# Designing a minibinder against an Actinomycetes immunity protein

The site to be covered on immunity protein 51, from a polymorphic toxin system of Actinomycetes, is crowded with aspartates and glutamates, set among glycine-containing loops and a few hydrophobic strand residues. Carboxylates and exposed backbone give up water at a cost, so a binder must offer them partners while also fitting the nonpolar surface in between. The starting binder is a helical protein of 92 residues. All complexes here are modelled, and all binding outcomes are predicted from those models rather than measured.

Target sequence: MAERMTLGEVEGSHSLSFDCGDLPVDDVIVAAGHEPNGYFWEGVAHLVAPDLVPQLELDSEGGMFCAYGPRGVLEGLRRLLKPYLEDGPRIARLIATAESSGFEFPD

Starting binder: GISDEELEEIVDFMRREGFSRPTIYQVKQAQEQGATLEDVERGVERYYERVERAAERVRRAYGREEKARGFYRQLRKLELLLALLRRLRRRQ

Predicted starting complex, target first:
């Protein structure tokens, strides 16, 4: 399985990014009432990594998630996000729990 | 290749349209690696097609473009970028 997330460097800053719109979990996200764009995944990042995201700058667009910041923080974010990109039941539970608490995804 | 003047025009356009920094950086890297305007246009077309398929999937599920608003906004930006790239190619 090809790695979907890219940990790289842009103009001296570290970045973590992945393409949106062709993930295996997209149908689950759509069925749950959301658009699986880069902004939706910023919402997921806030939910799964609340201690890491304040140390990062999120800079996504419709077809891509992206975060900038220290490499070690990005490595942690990658680890926490990875299961959600591949596991439909897991992301479905995240969405349901988040919405029951009043969280609004920014998609 | 892409000239420095062409790159500056592309990058300035992409900033004004609100493309993210990694997307802009991919164009800068392509120029450094000797890519042509055609190479960049083809990369943008692939991105467009992926987002278009994603938007259609959402539209079919809900029957409304408003449920794919983020994807459709991205498609409009990509259409404008393609138009710029095609115009620049005609000038070569």
């Amino acid at each position: 399985m090809a790695e979907r997330m890219t940990l790289g460097e842009v103009e001296g800053s570290h970045s973590l990014s992945f393409d949106c719109g062709d993930l295996p979990v997209d149908d689950v996200i759509v069925a749950a009432g959301h658009e699986p764009n880069g902004y939706f995944w910023e919402g997921v990042a806030h939910l799964v990594a609340p201690d890491l995201v304040p140390q990062l700058e999120l800079d996504s667009e419709g077809g891509m998630f992206c975060a900038y910041g220290p490499r070690g923080v990005l490595e942690g974010l990658r680890r926490l996000l990875k299961p959600y990109l591949e596991d439909g039941p897991r992301i479905a539970r995240l969405i349901a729990t988040a919405e029951s608490s009043g969280f609004e995804f920014p998609d | 290749g892409i000239s420095d003047e062409e790159l500056e025009e592309i990058v300035d356009f992409m900033r004004r349209e609100g493309f993210s920094r990694p997307t802009i950086y991919q164009v800068k890297q392509a120029q450094e690696q000797g890519a042509t305007l055609e190479d960049v246009e083809r990369g943008v077309e692939r991105y467009y097609e992926r987002v278009e398929r994603a938007a259609e999937r959402v539209r079919r599920a809900y029957g409304r473009e408003e449920k794919a608003r983020g994807f459709y906004r991205q498609l409009r930006k990509l259409e404008l970028l393609l138009a710029l790239l095609r115009r620049l190619r005609r000038r070569q």

Each step makes swaps in the current lead, initially the starting binder, and is judged against it. Swaps always refer to binder residues, and target residues are marked as such.

Step 1. R50E changes a helix 3 arginine that forms a salt bridge with target D19, lies against target D22 and hydrogen bonds to the backbone of target C20 and G63. The variant is predicted to associate far less readily than the current lead. The glutamate loses those bonds and sits near target D19, so charge repulsion probably adds to the damage.

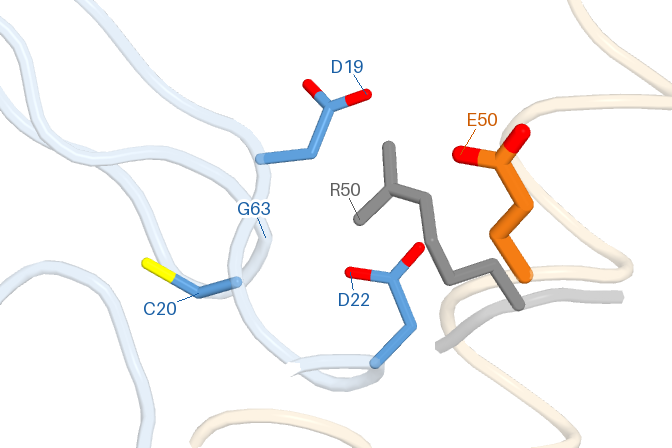
R50E beside target D19, C20, D22 and G63, with the old side chain gray, the new one orange and target residues blue. The close-ups each come from a single predicted structure, whose polar contacts are dashed; the description keeps to bonds found in a majority of the models.

Step 2. In K28R/Q74R, the old helix 2 lysine pairs with target E11, and the helix 4 glutamine hydrogen bonds to target E61 and the backbone of target G62. This variant shows much poorer predicted binding. No reliable pose emerges, so there are no new contacts to read, and the step cannot separate the swaps.

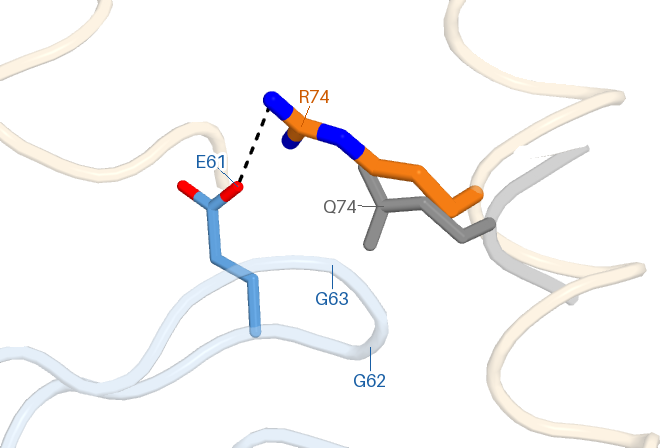
Q74R with target E61, G62 and G63.

Step 3. Q26E puts a charge on a helix 2 residue that only grazes target M64. Predicted affinity stays near that of the current lead, and the swap is not kept. The glutamate makes no lasting contact, which suggests that this position contributes little.

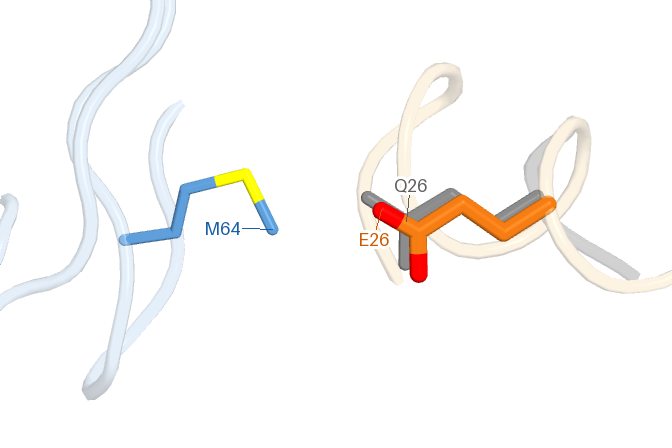
Q26E near target M64.

Step 4. Q26E/R69D repeats that swap and reverses the charge of a helix 4 residue whose backbone bonds to target E35. Per the model, the pair probably leaves recognition intact, and the lead stays. E26 brushes target M64, and D69 keeps the backbone bond. A main-chain contact needs no particular side chain, which may explain why an acid is tolerated.

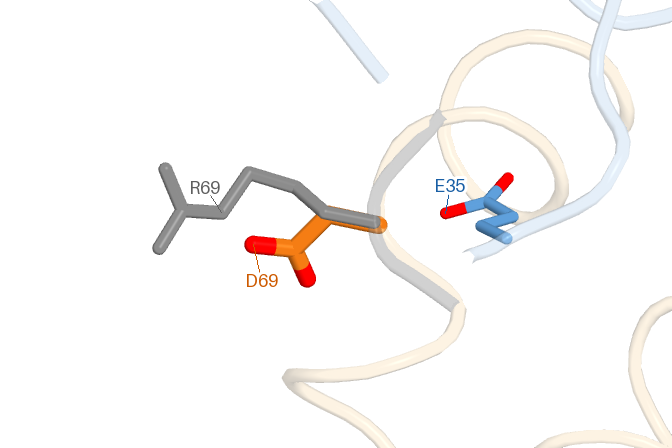
R69D next to target E35.

Step 5. R50K/R69N replaces the arginine at target D19 and the one whose backbone meets target E35. The predicted outcome is a loss of engagement. K50 forms salt bridges with target D19 and D22 but drops the bonds to the backbone of target C20 and G63, while N69 hydrogen bonds to target E35. Charge alone may not replace arginine's broad array of hydrogen bond donors, although N69 could share the blame.

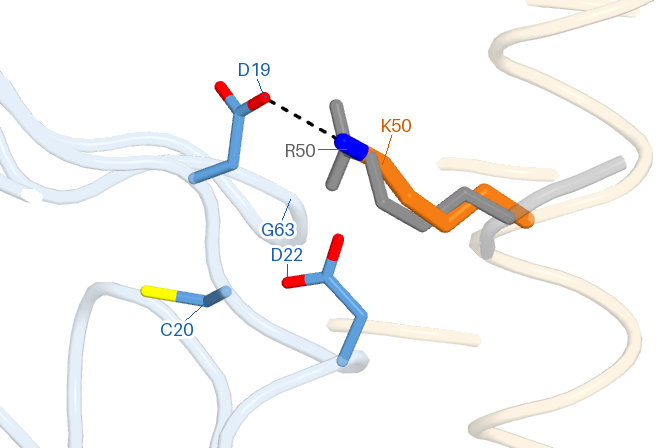
R50K with target D19, C20, D22 and G63.

Step 6. T23M removes a helix 2 threonine that hydrogen bonds to target E61. With this swap, we expect looser binding. The methionine rests on target M64, while binder Y47 stops packing against target E61 and binder Q74 shifts its contacts. The new hydrophobic contact apparently does not repay the lost polar one.

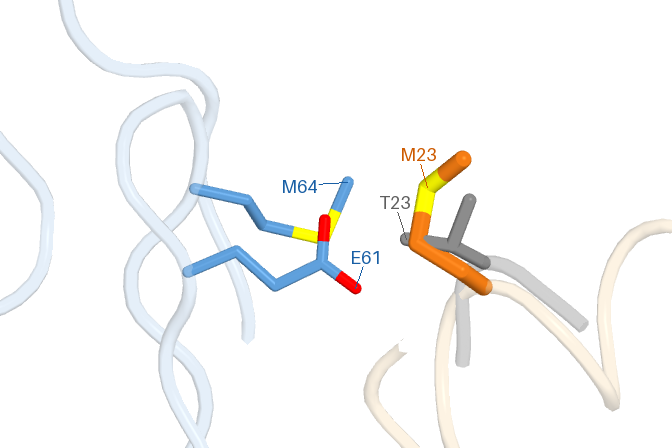
T23M with target E61 and M64.

Step 7. Q74K alone replaces the glutamine that lies against, and bonds to, target E61 and G62. The variant is predicted to associate far less readily than the current lead. The model finds no dependable pose, so the cause is uncertain, but a nearby acid evidently does not guarantee that a cation will fit. Losing this glutamine could also account for step 2.

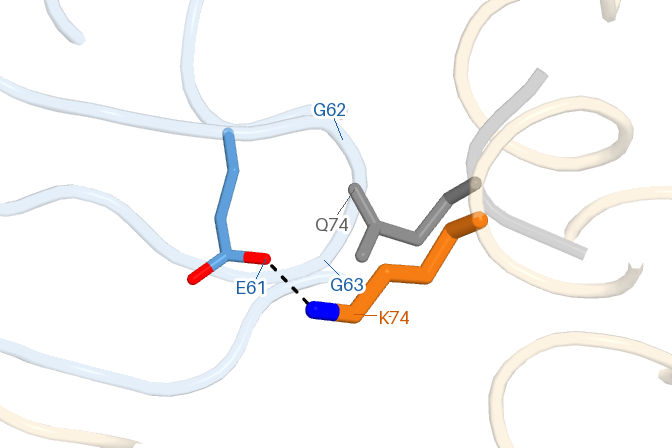
Q74K with target E61, G62 and G63.

Step 8. K28R/R50L changes the residues that form salt bridges with target E11 and D19, respectively. It shows much poorer binding in the model. R28 holds no stable contact, and L50 merely leans on target D19. Leucine offers nothing to a carboxylate or to polar backbone, a plausible cause, though either lost salt bridge could matter.

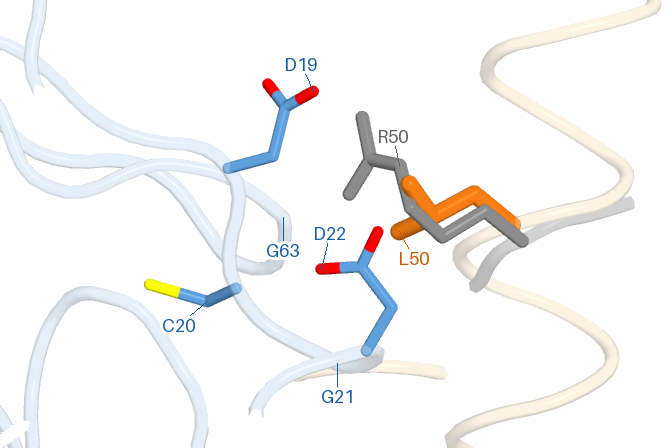
R50L with target D19, C20, G21, D22 and G63.

Step 9. R21N/R50L again removes the arginine at target D19, along with a helix 2 arginine that bridges target E57 and D59 and lies on target Y68. Predicted affinity falls far below that of the current lead. N21 still hydrogen bonds to target D59 and touches target Y68, but the salt bridges of both arginines are gone. Every variant lacking R50 has fared worse, which points to that position without clearing R21N.

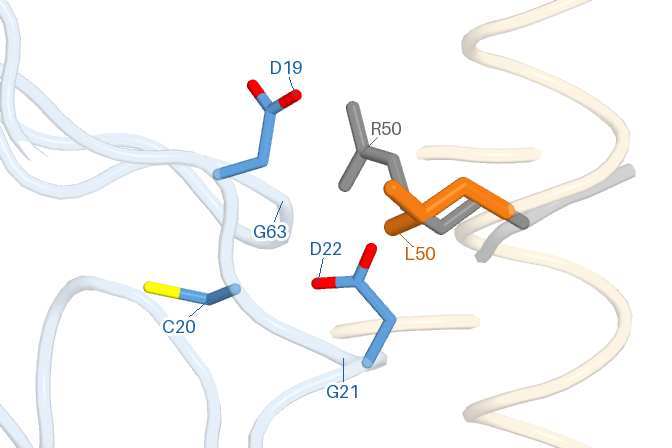
R50L, from R21N/R50L, with target D19, C20, G21, D22 and G63.

Step 10. A54I/R57N alters helix 3, where the alanine sits against target G21 and the arginine bonds to that glycine's backbone and pairs with target D26. Per the model, the pair probably impairs recognition severely. No trustworthy pose results. Isoleucine may crowd the target loop, or asparagine may lack the needed reach and charge, but neither idea is tested alone.

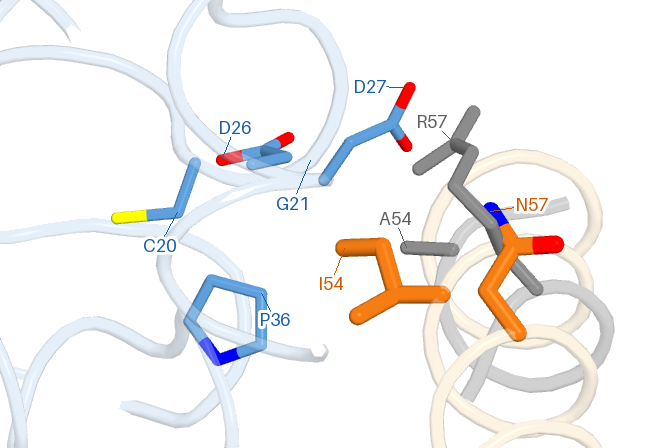
A54I/R57N with target C20, G21, D26, D27 and P36.

Step 11. R57K exchanges the same arginine, the partner of target G21 and D26, for another long cation. The predicted outcome is essentially no change, and the lead stands. The lysine forms a salt bridge with target D27 instead, so neighboring acids seem able to substitute for one another here.

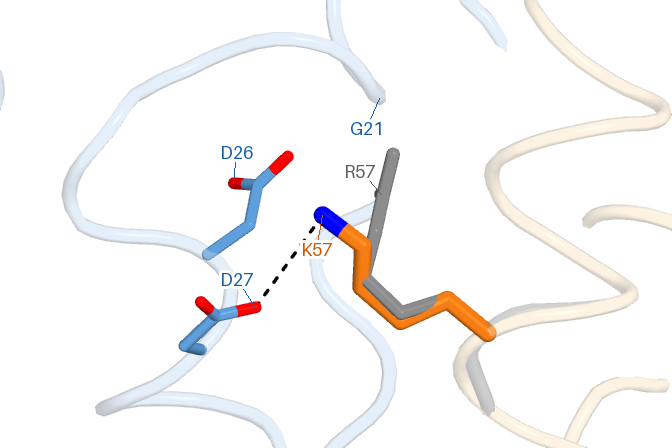
R57K with target G21, D26 and D27.

Step 12. F71H/Q74D changes the glutamine at target E61 and G62, plus a helix 4 phenylalanine that covers target E35, P36, N37 and G62 and bonds to target E35 through its backbone. With both swaps, we expect much looser binding. No pose can be assigned with confidence. Both the more polar ring and the added acid are suspects, though lysine has already suggested that position 74 is hard to change.

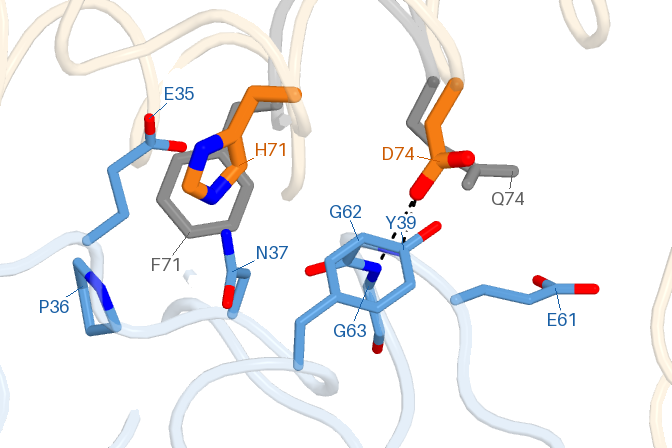
F71H/Q74D with target E35, P36, N37, Y39, E61, G62 and G63.

Step 13. Y25H/G70I replaces a helix 2 tyrosine lying on target V10 and E11, and a helix 4 glycine whose only contact is a backbone bond to target E35. The variant is predicted to associate more readily, and becomes the current lead. H25 stays on target V10 and hydrogen bonds to the backbone of target E9. I70 keeps the backbone bond and adds packing against target E35, N37 and Y39, although binder R69 loses its bond to target E35. The newly covered surface, the new hydrogen bond or both could explain the gain.

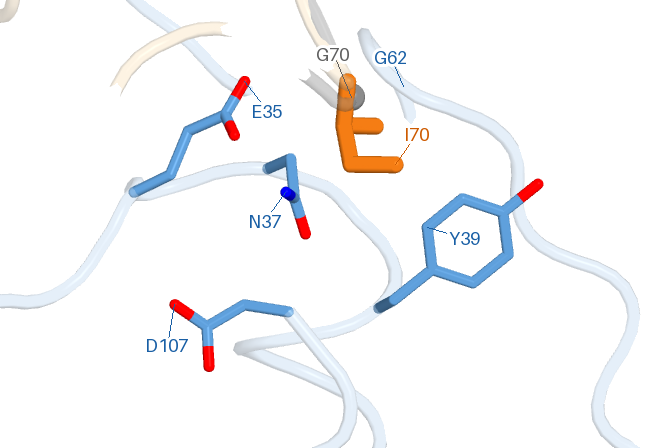
G70I with target E35, N37, Y39, G62 and D107.

Step 14. P22K replaces a helix 2 proline that, in the current lead, rests on target M64, C66 and Y68. The variant shows better predicted binding and takes over as lead. K22 packs against target V10, M64 and C66 without a salt bridge, and its backbone hydrogen bonds to target Y68. Proline has no amide hydrogen to donate, so freeing the backbone may matter more than adding charge. Elsewhere, binder R69 regains its bond to target E35, while binder R21 loses its salt bridge with target D59 and binder Q74 its hydrogen bond to target E61.

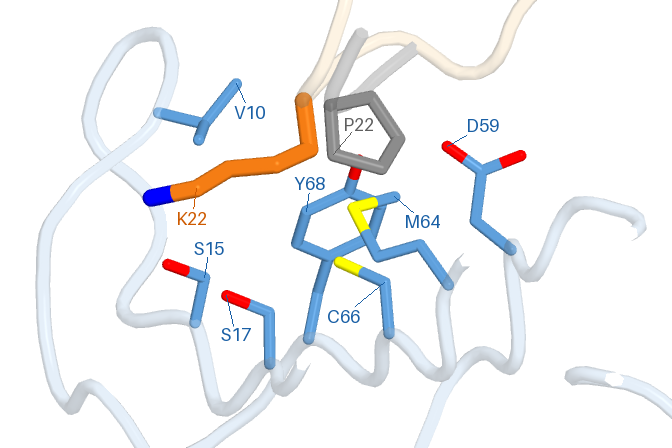
P22K with target V10, S15, S17, D59, M64, C66 and Y68.

Step 15. R73F puts an aromatic ring in place of a helix 4 arginine that just skims target Y39. Predicted affinity is roughly retained, and the swap is not carried forward. The phenylalanine finds no persistent partner, probably because it sits at the rim of the site.

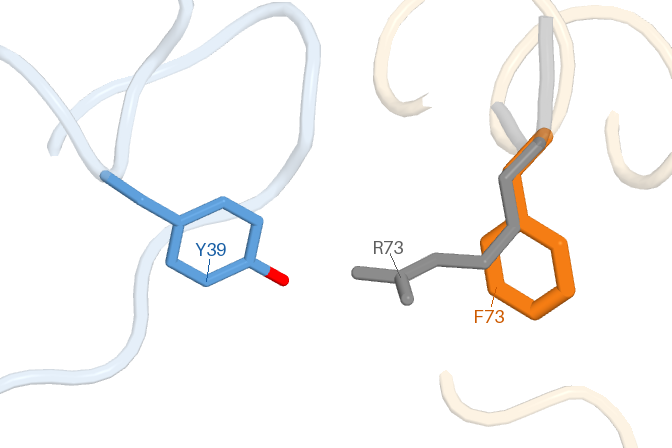
R73F near target Y39.

Step 16. F71L shrinks the side chain covering target E35, P36, N37 and G62. Per the model, recognition probably stays intact, and the lead is unchanged. Leucine keeps the backbone bond and the packing on target E35 and N37, while binder R50 gains packing on target C20 and G21. An aromatic ring appears unnecessary here.

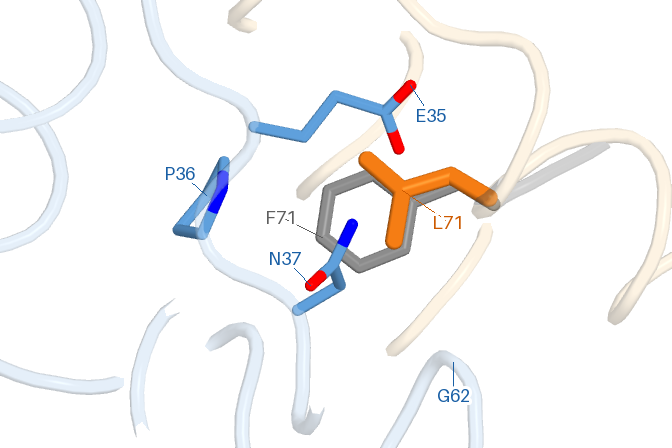
F71L with target E35, P36, N37 and G62.

Step 17. K22N/K67T replaces the lysine lying on target V10, M64 and C66, and a helix 4 lysine that scarcely reaches target E35. The predicted outcome is about even, so neither swap is adopted. N22 keeps that packing and the backbone bond to target Y68, T67 remains marginal, and binder R21 gains a salt bridge with target E11. This fits the idea that position 22 needs no charge.

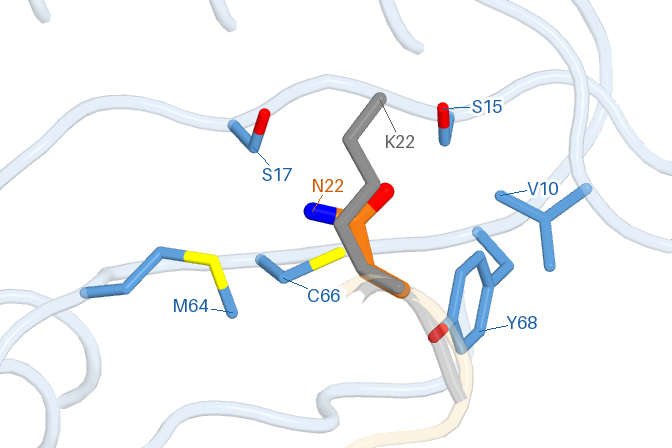
K22N with target V10, S15, S17, M64, C66 and Y68.

The best design is the lead from step 14, carrying P22K/Y25H/G70I. It has a confidently modelled interface and is predicted to bind far better than the starting binder.

Final binder: GISDEELEEIVDFMRREGFSRKTIHQVKQAQEQGATLEDVERGVERYYERVERAAERVRRAYGREEKARIFYRQLRKLELLLALLRRLRRRQ

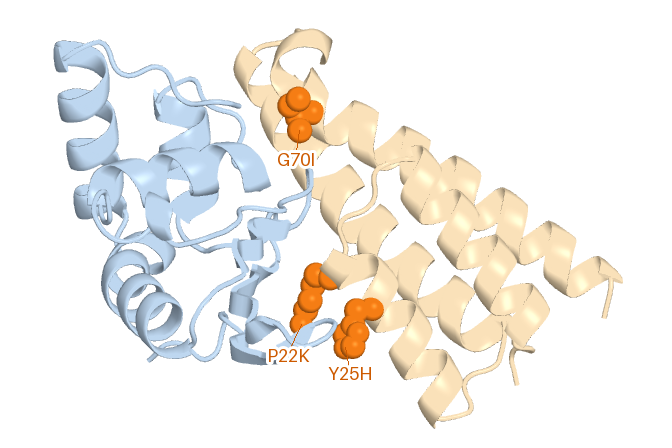
The final complex, with the target pale blue, the binder pale orange and side chains that differ from the start as orange spheres.

The predictions favor a binder that satisfies this target's backbone as well as its acids. On helix 3, that means arginine at 50, serving target D19 and the nearby main chain. Keeping 54 small and 57 a long cation is the cautious choice. On helix 2, they favor a small hydrogen-bonding residue at 23 for target E61, and a residue at 22 whose backbone can bond to target Y68, such as lysine or asparagine. R21 and K28 supply salt bridges, though neither is tested alone.

On helix 4, the predictions favor backbone bonds from 69–71 to target E35, phenylalanine or leucine at 71, and glutamine at 74. Isoleucine at 70 and histidine at 25 are supported as a pair, while 26, 67, 73 and the side chain of 69 look permissive. The models argue against replacing R50, putting methionine at 23, keeping proline at 22 or placing a charge at 74, however acidic the neighboring surface looks.